# A helical minibinder against a carboxymuconolactone decarboxylase-like protein

The starting design is a 77-residue minibinder that lays its second and third helices against a carboxymuconolactone decarboxylase-like domain-containing protein. All structures here are predicted, and each outcome comes from comparing computed interfaces rather than from measurement.

Target sequence: MTTPEYELLNQQAHTPRIHAANLPIVREDSAPPEVAPLYARFRSHFNRPTVPGILQCFATHPPLLEHMMGLAEAMLFSDGALGRQQKELIATFISSINECAYCADSHGFFLRTHGASDELLRAALTCDHQSSSLSPRQQALLTFAKKVNDNSAALVPTDIEDLRGQCYSDLQIAEVIHLTALFATFNRVVNAFGLSSQDLLLPKSPEEA

Starting binder sequence: SAEAVAAAEEVLKEIDDPELVALFRRLIRMAGKYTPFERKVARTSHRFEYRQYRRRHGLDGDKKLGKRKEEILDRAL

Modelled complex:
């Protein structure tokens, strides 16, 4: 939960204006009474000075915001049957397939802070799941996640057997399915609101520092 | 190159849409300072956001800038 990467994110955090080009988000400085406590809970729980823009997208519907915070914590920001680096690899790759700059940037940052090489990060960001920089296990993982994301109705038992052949347990395979679907949800919401990237993967300019 | 960045900065002064200026300015000002990997990251993010910008402007999603300005800005990226 709280980890060194959240400390790094807080050190890089500043209050740049969050831009939502299509539909207004519920901004921190004008949060209504049913939203403000949820935002305060997030800032306190993660020791962060600001609320991420994606949560501000969900905050149009406070019960949705609350439950999406819980889902993200349960599925994304901890180890599960899949390790945290594997989860962030899927997140970054799926977000790049779905052209969600905000999500690809955020999860690319987490992927890097969880030990990914530049080559692994590049493969995810460029949708190159056949890259020689990926292990056969990683290639199979991303191939499956892509099919879940792009054409889940076409999944067949041999898709599962291919992952079992790479020593993934059924619990791990189920987790890939849930994680991929959850990120496709986040990608669609962020893109529909028109949320801009926070550029966490890039060095800050002198004027932004 | 320094010449490409300088030309791009002059083109940015001719653009009156602040969202469009924002899409290019940060990346152009930092382009000479990025490693090759960072340039790849920057170009990927820019491609997604500029494509979304063009779509929001309907048929203007072809090009808001005109070909000459776009070529000058692209040279700096």
């Amino acid at each position: 939960m709280t980890t060194p990467e959240y400390e790094l994110l807080n050190q890089q955090a500043h209050t740049p204006r969050i831009h939502a080009a299509n539909l207004p988000i519920v901004r921190e400085d004008s949060a209504p009474p049913e939203v403000a406590p949820l935002y305060a809970r997030f800032r306190s729980h993660f020791n962060r000075p600001t609320v991420p823009g994606i949560l501000q997208c969900f905050a149009t519907h406070p019960p949705l915001l609350e439950h999406m915070m819980g889902l993200a914590e349960a599925m994304l920001f901890s180890d599960g049957a899949l390790g945290r680096q594997q989860k962030e690899l899927i997140a970054t790759f799926i977000s790049s397939i779905n052209e969600c700059a905000y999500c690809a940037d955020s999860h690319g940052f987490f992927l890097r802070t969880h030990g990914a090489s530049d080559e692994l990060l590049r493969a995810a960001l460029t949708c190159d799941h056949q890259s020689s920089s990926l292990s056969p296990r990683q290639q199979a993982l991303l191939t499956f996640a892509k099919k879940v994301n792009d054409n889940s109705a076409a999944l067949v038992p041999t898709d599962i057997e291919d992952l079992r052949g790479q020593c993934y347990s059924d619990l791990q395979i189920a987790e890939v399915i849930h994680l991929t679907a959850l990120f496709a949800t986040f990608n669609r919401v962020v893109n529909a609101f028109g949320l801009s990237s926070q550029d966490l993967l890039l060095p800050k300019s002198p004027e932004e520092a | 190159s320094a010449e490409a960045v300088a030309a791009a900065e002059e083109v940015l002064k001719e653009i009156d849409d602040p969202e469009l200026v924002a899409l290019f300015r940060r990346l152009i000002r930092m382009a000479g300072k990025y490693t090759p990997f960072e340039r790849k990251v920057a170009r990927t993010s820019h491609r997604f956001e500029y494509r979304q910008y063009r779509r929001r402007h309907g048929l203007d999603g072809d090009k808001k800038l005109g070909k000459r300005k776009e070529e000058i800005l692209d040279r700096a990226l």

Binder helix 2 follows a loop near the target's C-terminus, pairing R26 with target D199 and R29 with target E207. Binder Y34, E38, V41 and A42 gather around L202 of that loop. Along helix 3, F37 rests on target D118, L121 and R122, while F48, E49 and R51 meet the region around target E99 and A101.

Each design is compared with the reference, the highest-ranking sequence so far, initially the starting design.

## The two ends of helix 3

With R51->L and R56->P, the design ranks lower. In the reference, binder R51 forms a salt bridge with target E99, and R56 lies against target A21; the variant cannot be placed reliably. Leucine removes a charge and proline tends to disrupt helices, so either could be responsible.

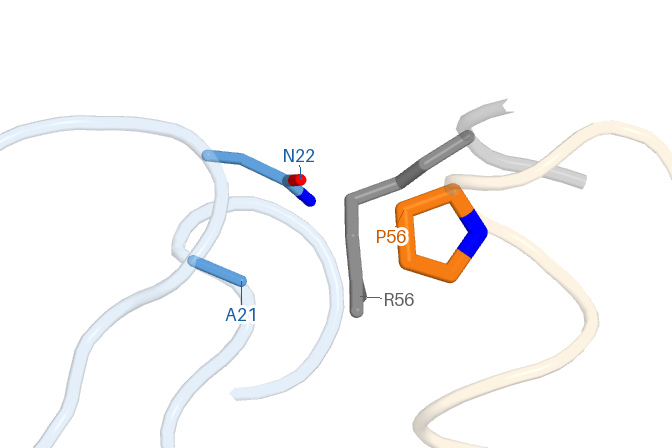
R56->P near target A21 and N22, with the old side chain gray, the new one orange and target residues blue. Each close-up shows one of several predicted models, with close polar atoms joined by dashes; the description keeps to bonds found in a majority of the models.

The pair T35->S and F37->L also ranks lower. Binder T35 is a loop residue with no lasting target contact, whereas F37 covers target D118, L121 and R122. The new arrangement is uncertain, and although losing the ring may weaken packing, the loop mutation could also matter.

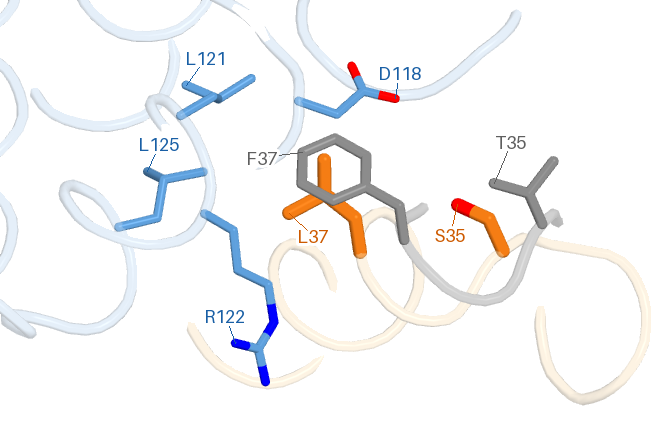
F37->L and T35->S, with target D118, L121, R122 and L125.

On its own, F37->I ranks lower than the reference. Isoleucine remains hydrophobic but is smaller and branches near the backbone, so in this sequence it may cover the surface around target L121 less well. No dependable placement emerges to confirm this.

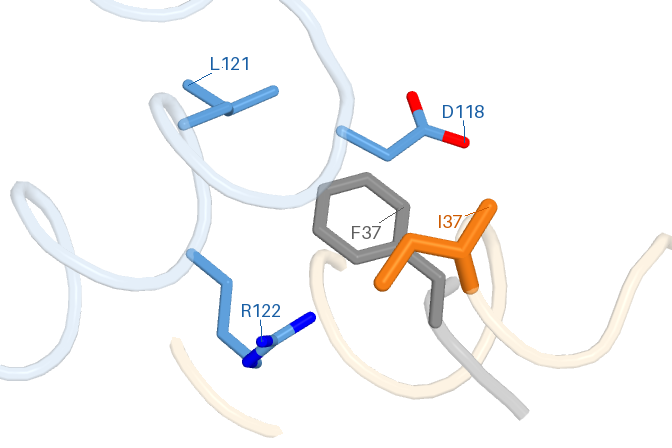
F37->I beside target D118, L121 and R122.

Combining F37->Y with V41->M lowers the rank. Binder V41 normally nestles against target L201 and L202. A longer methionine might crowd them, or the tyrosine hydroxyl might fit poorly near target L121, but the variant's contacts are unresolved.

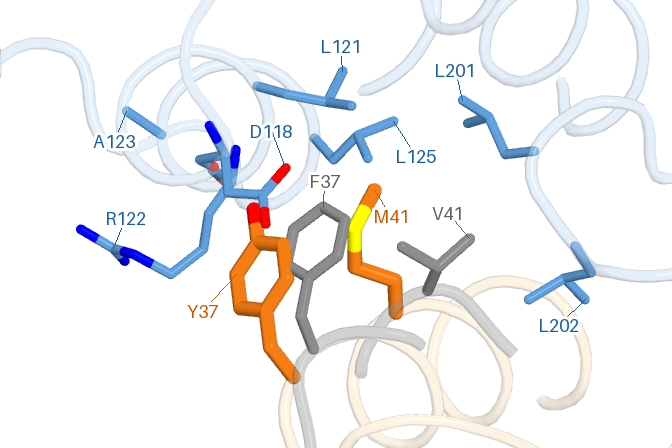
F37->Y and V41->M laid onto the earlier design's pose, with target residues including L121, R122, L201 and L202.

## The middle and far end of helix 3

A design carrying T44->F and R51->K ranks about level with the reference, and neither mutation is kept. Binder T44 only grazes target L125, while phenylalanine packs against it; lysine preserves the salt bridge to target E99. The added packing brings no evident net benefit, though opposing effects could cancel.

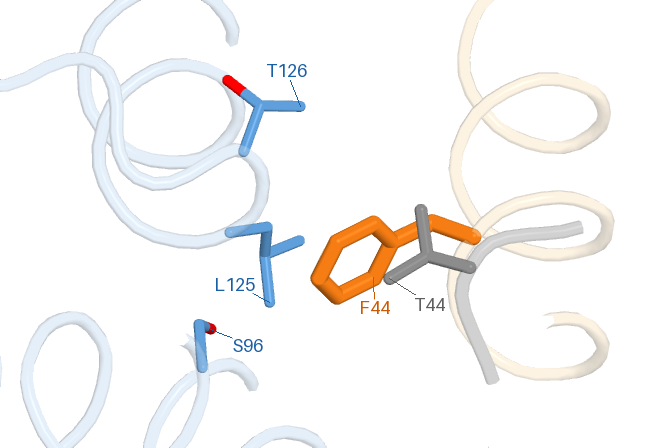
T44->F with target S96, L125 and T126.

The mutation Q52->M ranks lower. Binder Q52 hydrogen-bonds to target N191, an interaction that methionine, despite its similar reach, is poorly equipped to make. Losing the amide plausibly explains why the binder no longer has a well-defined position.

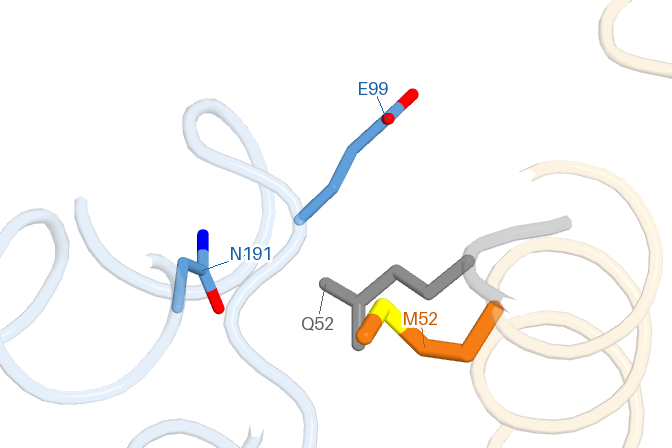
Q52->M near target E99 and N191.

S45->N likewise gives a lower rank. The binder's serine just brushes target A101, S197 and D199. With asparagine the complex is too uncertain to interpret, but there may be little room here for a larger side chain.

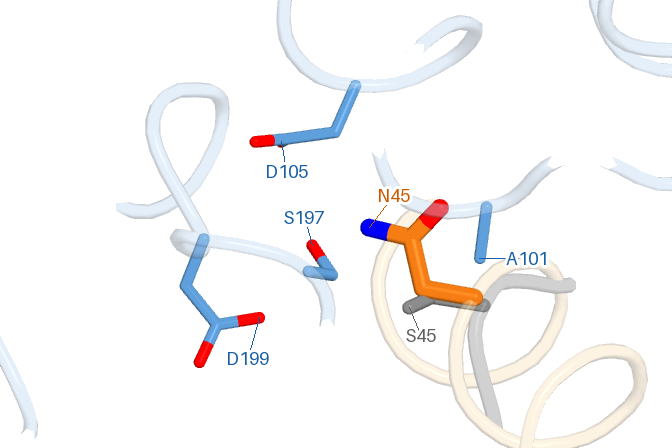
S45->N among target A101, D105, S197 and D199.

## The target's helical patch and C-terminal loop

Taken alone, F37->Y ranks lower, so this mutation is unfavorable even without V41->M. Tyrosine adds only a hydroxyl to the ring lying on target D118, L121 and R122. That group may be awkward to fit or costly to bury, although no reliable geometry shows which.

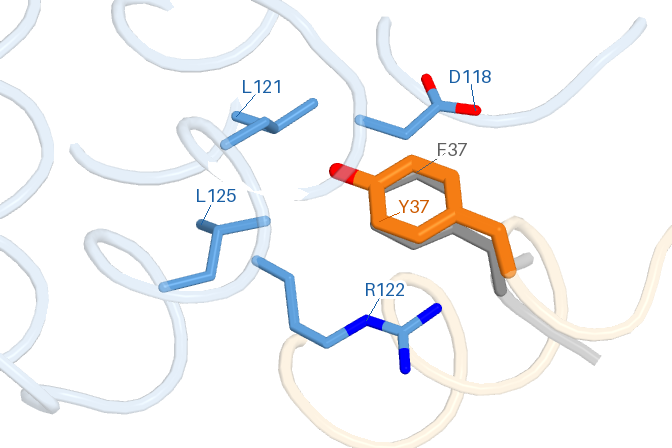
F37->Y against target D118, L121, R122 and L125.

Together, R26->Y and E49->H rank lower. Binder R26 pairs with target D199, while E49 touches target A101 and hydrogen-bonds to the backbone of S197. Tyrosine cannot supply the salt bridge and histidine changes the hydrogen-bonding geometry, so either may account for the poorly defined complex.

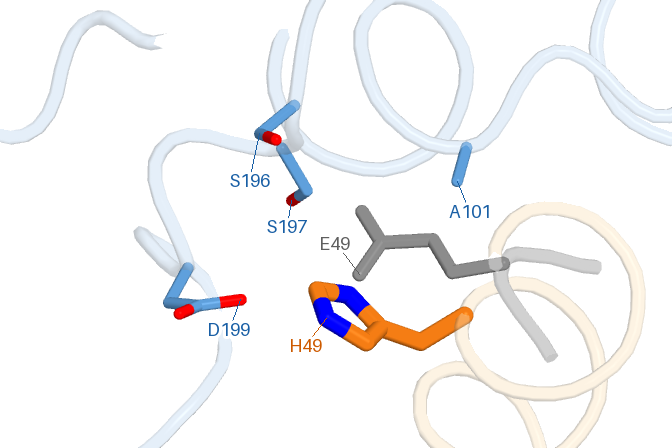
E49->H with target A101, S196, S197 and D199.

With L27->R, the design ranks higher and becomes the reference. The leucine on binder helix 2 has no consistent partner on the target, but arginine reaches target D199 and forms a salt bridge. A long, positive side chain appears to suit this acidic loop.

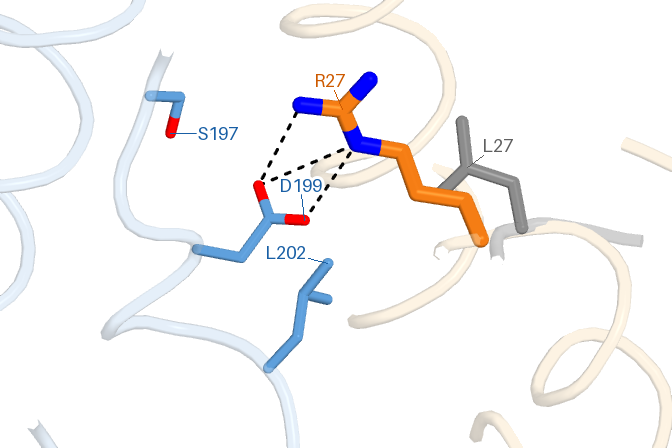
L27->R near target S197, D199 and L202.

Adding F48->Y and E49->Q sends the design far lower. In the reference, binder F48 sits on target S96, E99 and A101, and E49 contacts target A101 and S196 while bonding to the S197 backbone. The variant finds no trustworthy placement. An added hydroxyl or a lost charge may be enough to upset this region, but their effects cannot be separated.

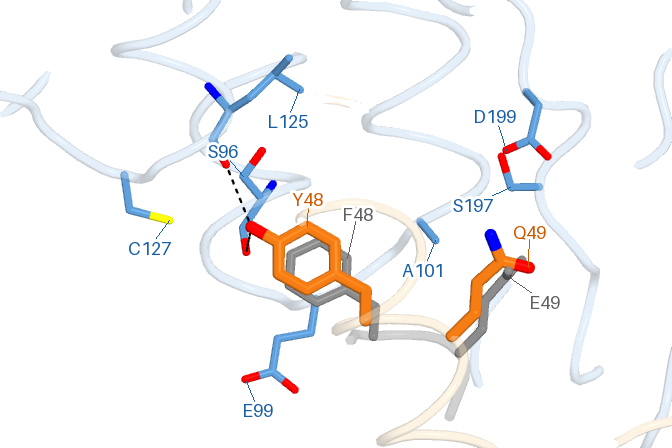
F48->Y and E49->Q, with target residues including S96, E99, A101 and S197.

## Helix 2 and the start of helix 3

The design with K40->L ranks higher, and L40 joins R27 in the reference. Binder K40 makes only glancing contact with target T126, whereas leucine packs against both R122 and T126. It probably offers a better nonpolar surface while removing a positive charge near the target's arginine.

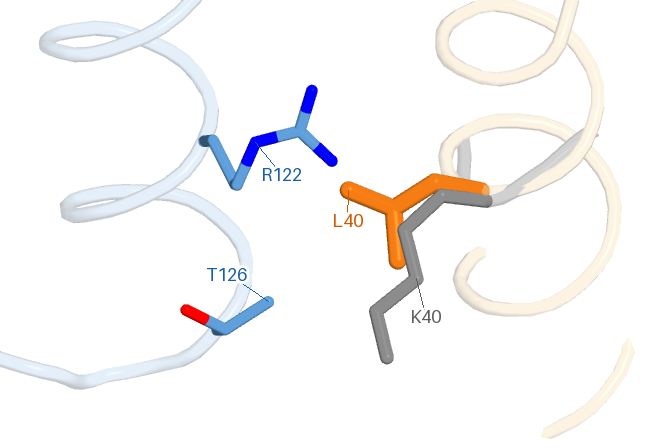
K40->L beside target R122 and T126.

Pairing L23->K with F37->I ranks far higher, and both mutations are carried forward. Binder L23 has no persistent target contact, but lysine hydrogen-bonds to target S196 and the backbone of S197. I37 retains the packing on target D118, L121 and R122. Elsewhere, binder D17 and E19 gain hydrogen bonds to target H19, with E19 also packing against it.

The new contacts suggest a role for K23, especially as F37->I ranks lower in the starting sequence. However, R27 and L40 are now present, and neither new mutation is tested alone in this background, so the gain belongs to the pair.

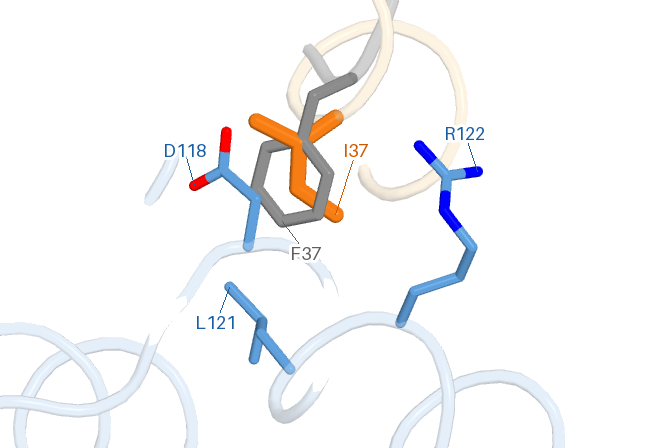
F37->I with target D118, L121 and R122.

K23->M with R55->Y ranks far lower. Methionine loses the bonds to target S196 and S197, and tyrosine loses the salt bridge that binder R55 makes with target E99; neither finds a lasting replacement. The contacts of binder D17 and E19 with target H19 also disappear, suggesting that these polar interactions support one another.

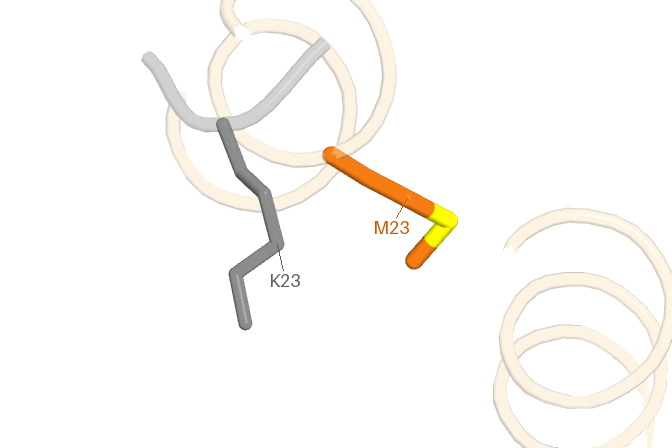
K23->M, with the old binder laid onto the new pose and no target residue close enough to draw.

Introducing I37->K and L40->H leaves the design far lower in rank. Binder K37 gains a salt bridge to target D118, but gives up packing on L121 and R122 and approaches the like-charged target R112. Binder H40 keeps target T126 but loses R122, and E19 loses its hydrogen bond to target H19. The new charge pair seems insufficient to offset these costs.

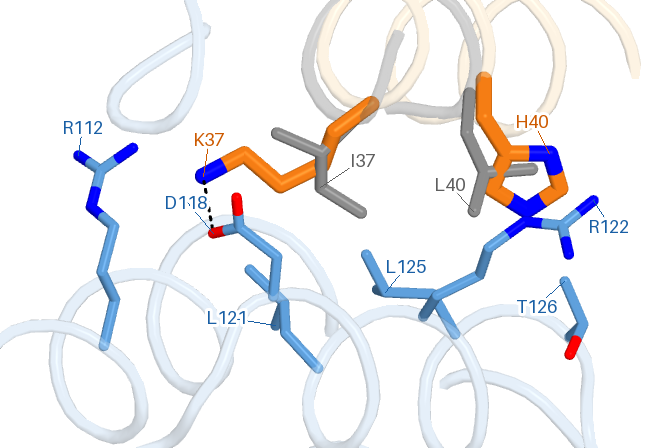
I37->K and L40->H among target R112, D118, L121, R122, L125 and T126.

The combination of D17->T and I37->L ranks lower. In the binder's loop, T17 merely touches target H19 where aspartate forms a hydrogen bond, and binder E19 loses its bond to that histidine too. L37 keeps target D118 and R122 but misses L121. Either the polar losses or the altered shape could explain the decline.

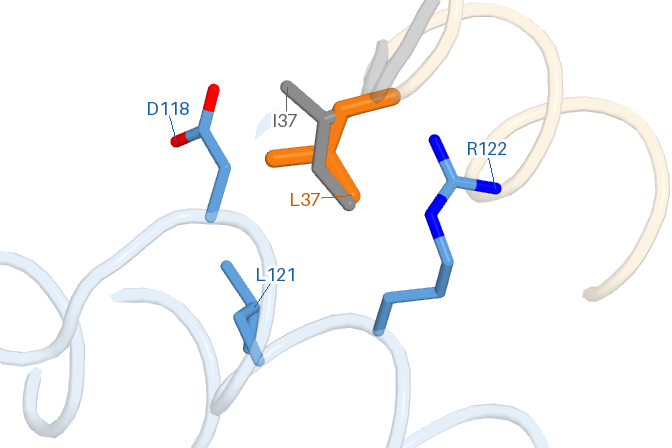
I37->L near target D118, L121 and R122.

## The whole interface

The best design carries L23->K, L27->R, F37->I and K40->L. It ranks far higher than the starting design, and its interface is predicted with confidence.

Final binder sequence: SAEAVAAAEEVLKEIDDPELVAKFRRRIRMAGKYTPIERLVARTSHRFEYRQYRRRHGLDGDKKLGKRKEEILDRAL

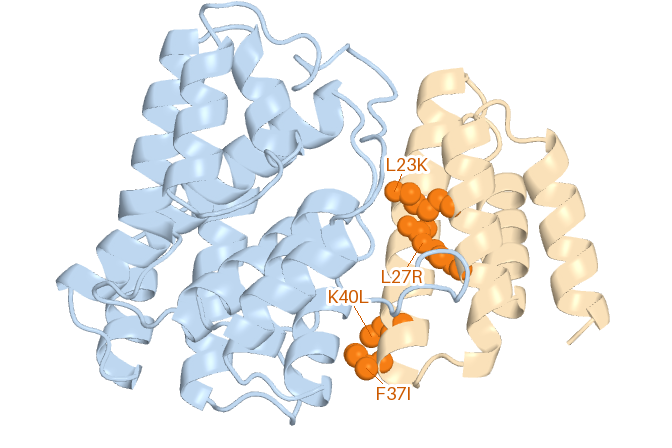
The final complex, with the target pale blue, the binder pale orange and side chains that differ from the start as orange spheres.

The predictions favor polar partners along and just before binder helix 2: lysine at 23 for target S196 and S197, arginine at 27 for target D199, and acidic residues at 17 and 19 for target H19. Binder R26 and R29 complement target E208 and E207 in the final model.

Near the start of helix 3, they favor nonpolar packing, with binder I37 and L40 covering the target patch from D118 to T126, and Y34, V41 and A42 surrounding target L202. Position 37 appears sensitive to context: phenylalanine is preferred in the starting sequence, while isoleucine serves in the best design. Tyrosine there ranks lower, as do the combinations containing leucine or lysine.

Farther along, the predictions favor keeping a small S45, an aromatic F48, the hydrogen-bonding E49 and Q52, and positive side chains at 51 and 55 facing target E99. They suggest avoiding extra bulk at 45 and the loss of polar partners at 23, 49 or 52, as well as proline within helix 3, though the evidence for positions 23, 49 and 56 comes only from paired mutations.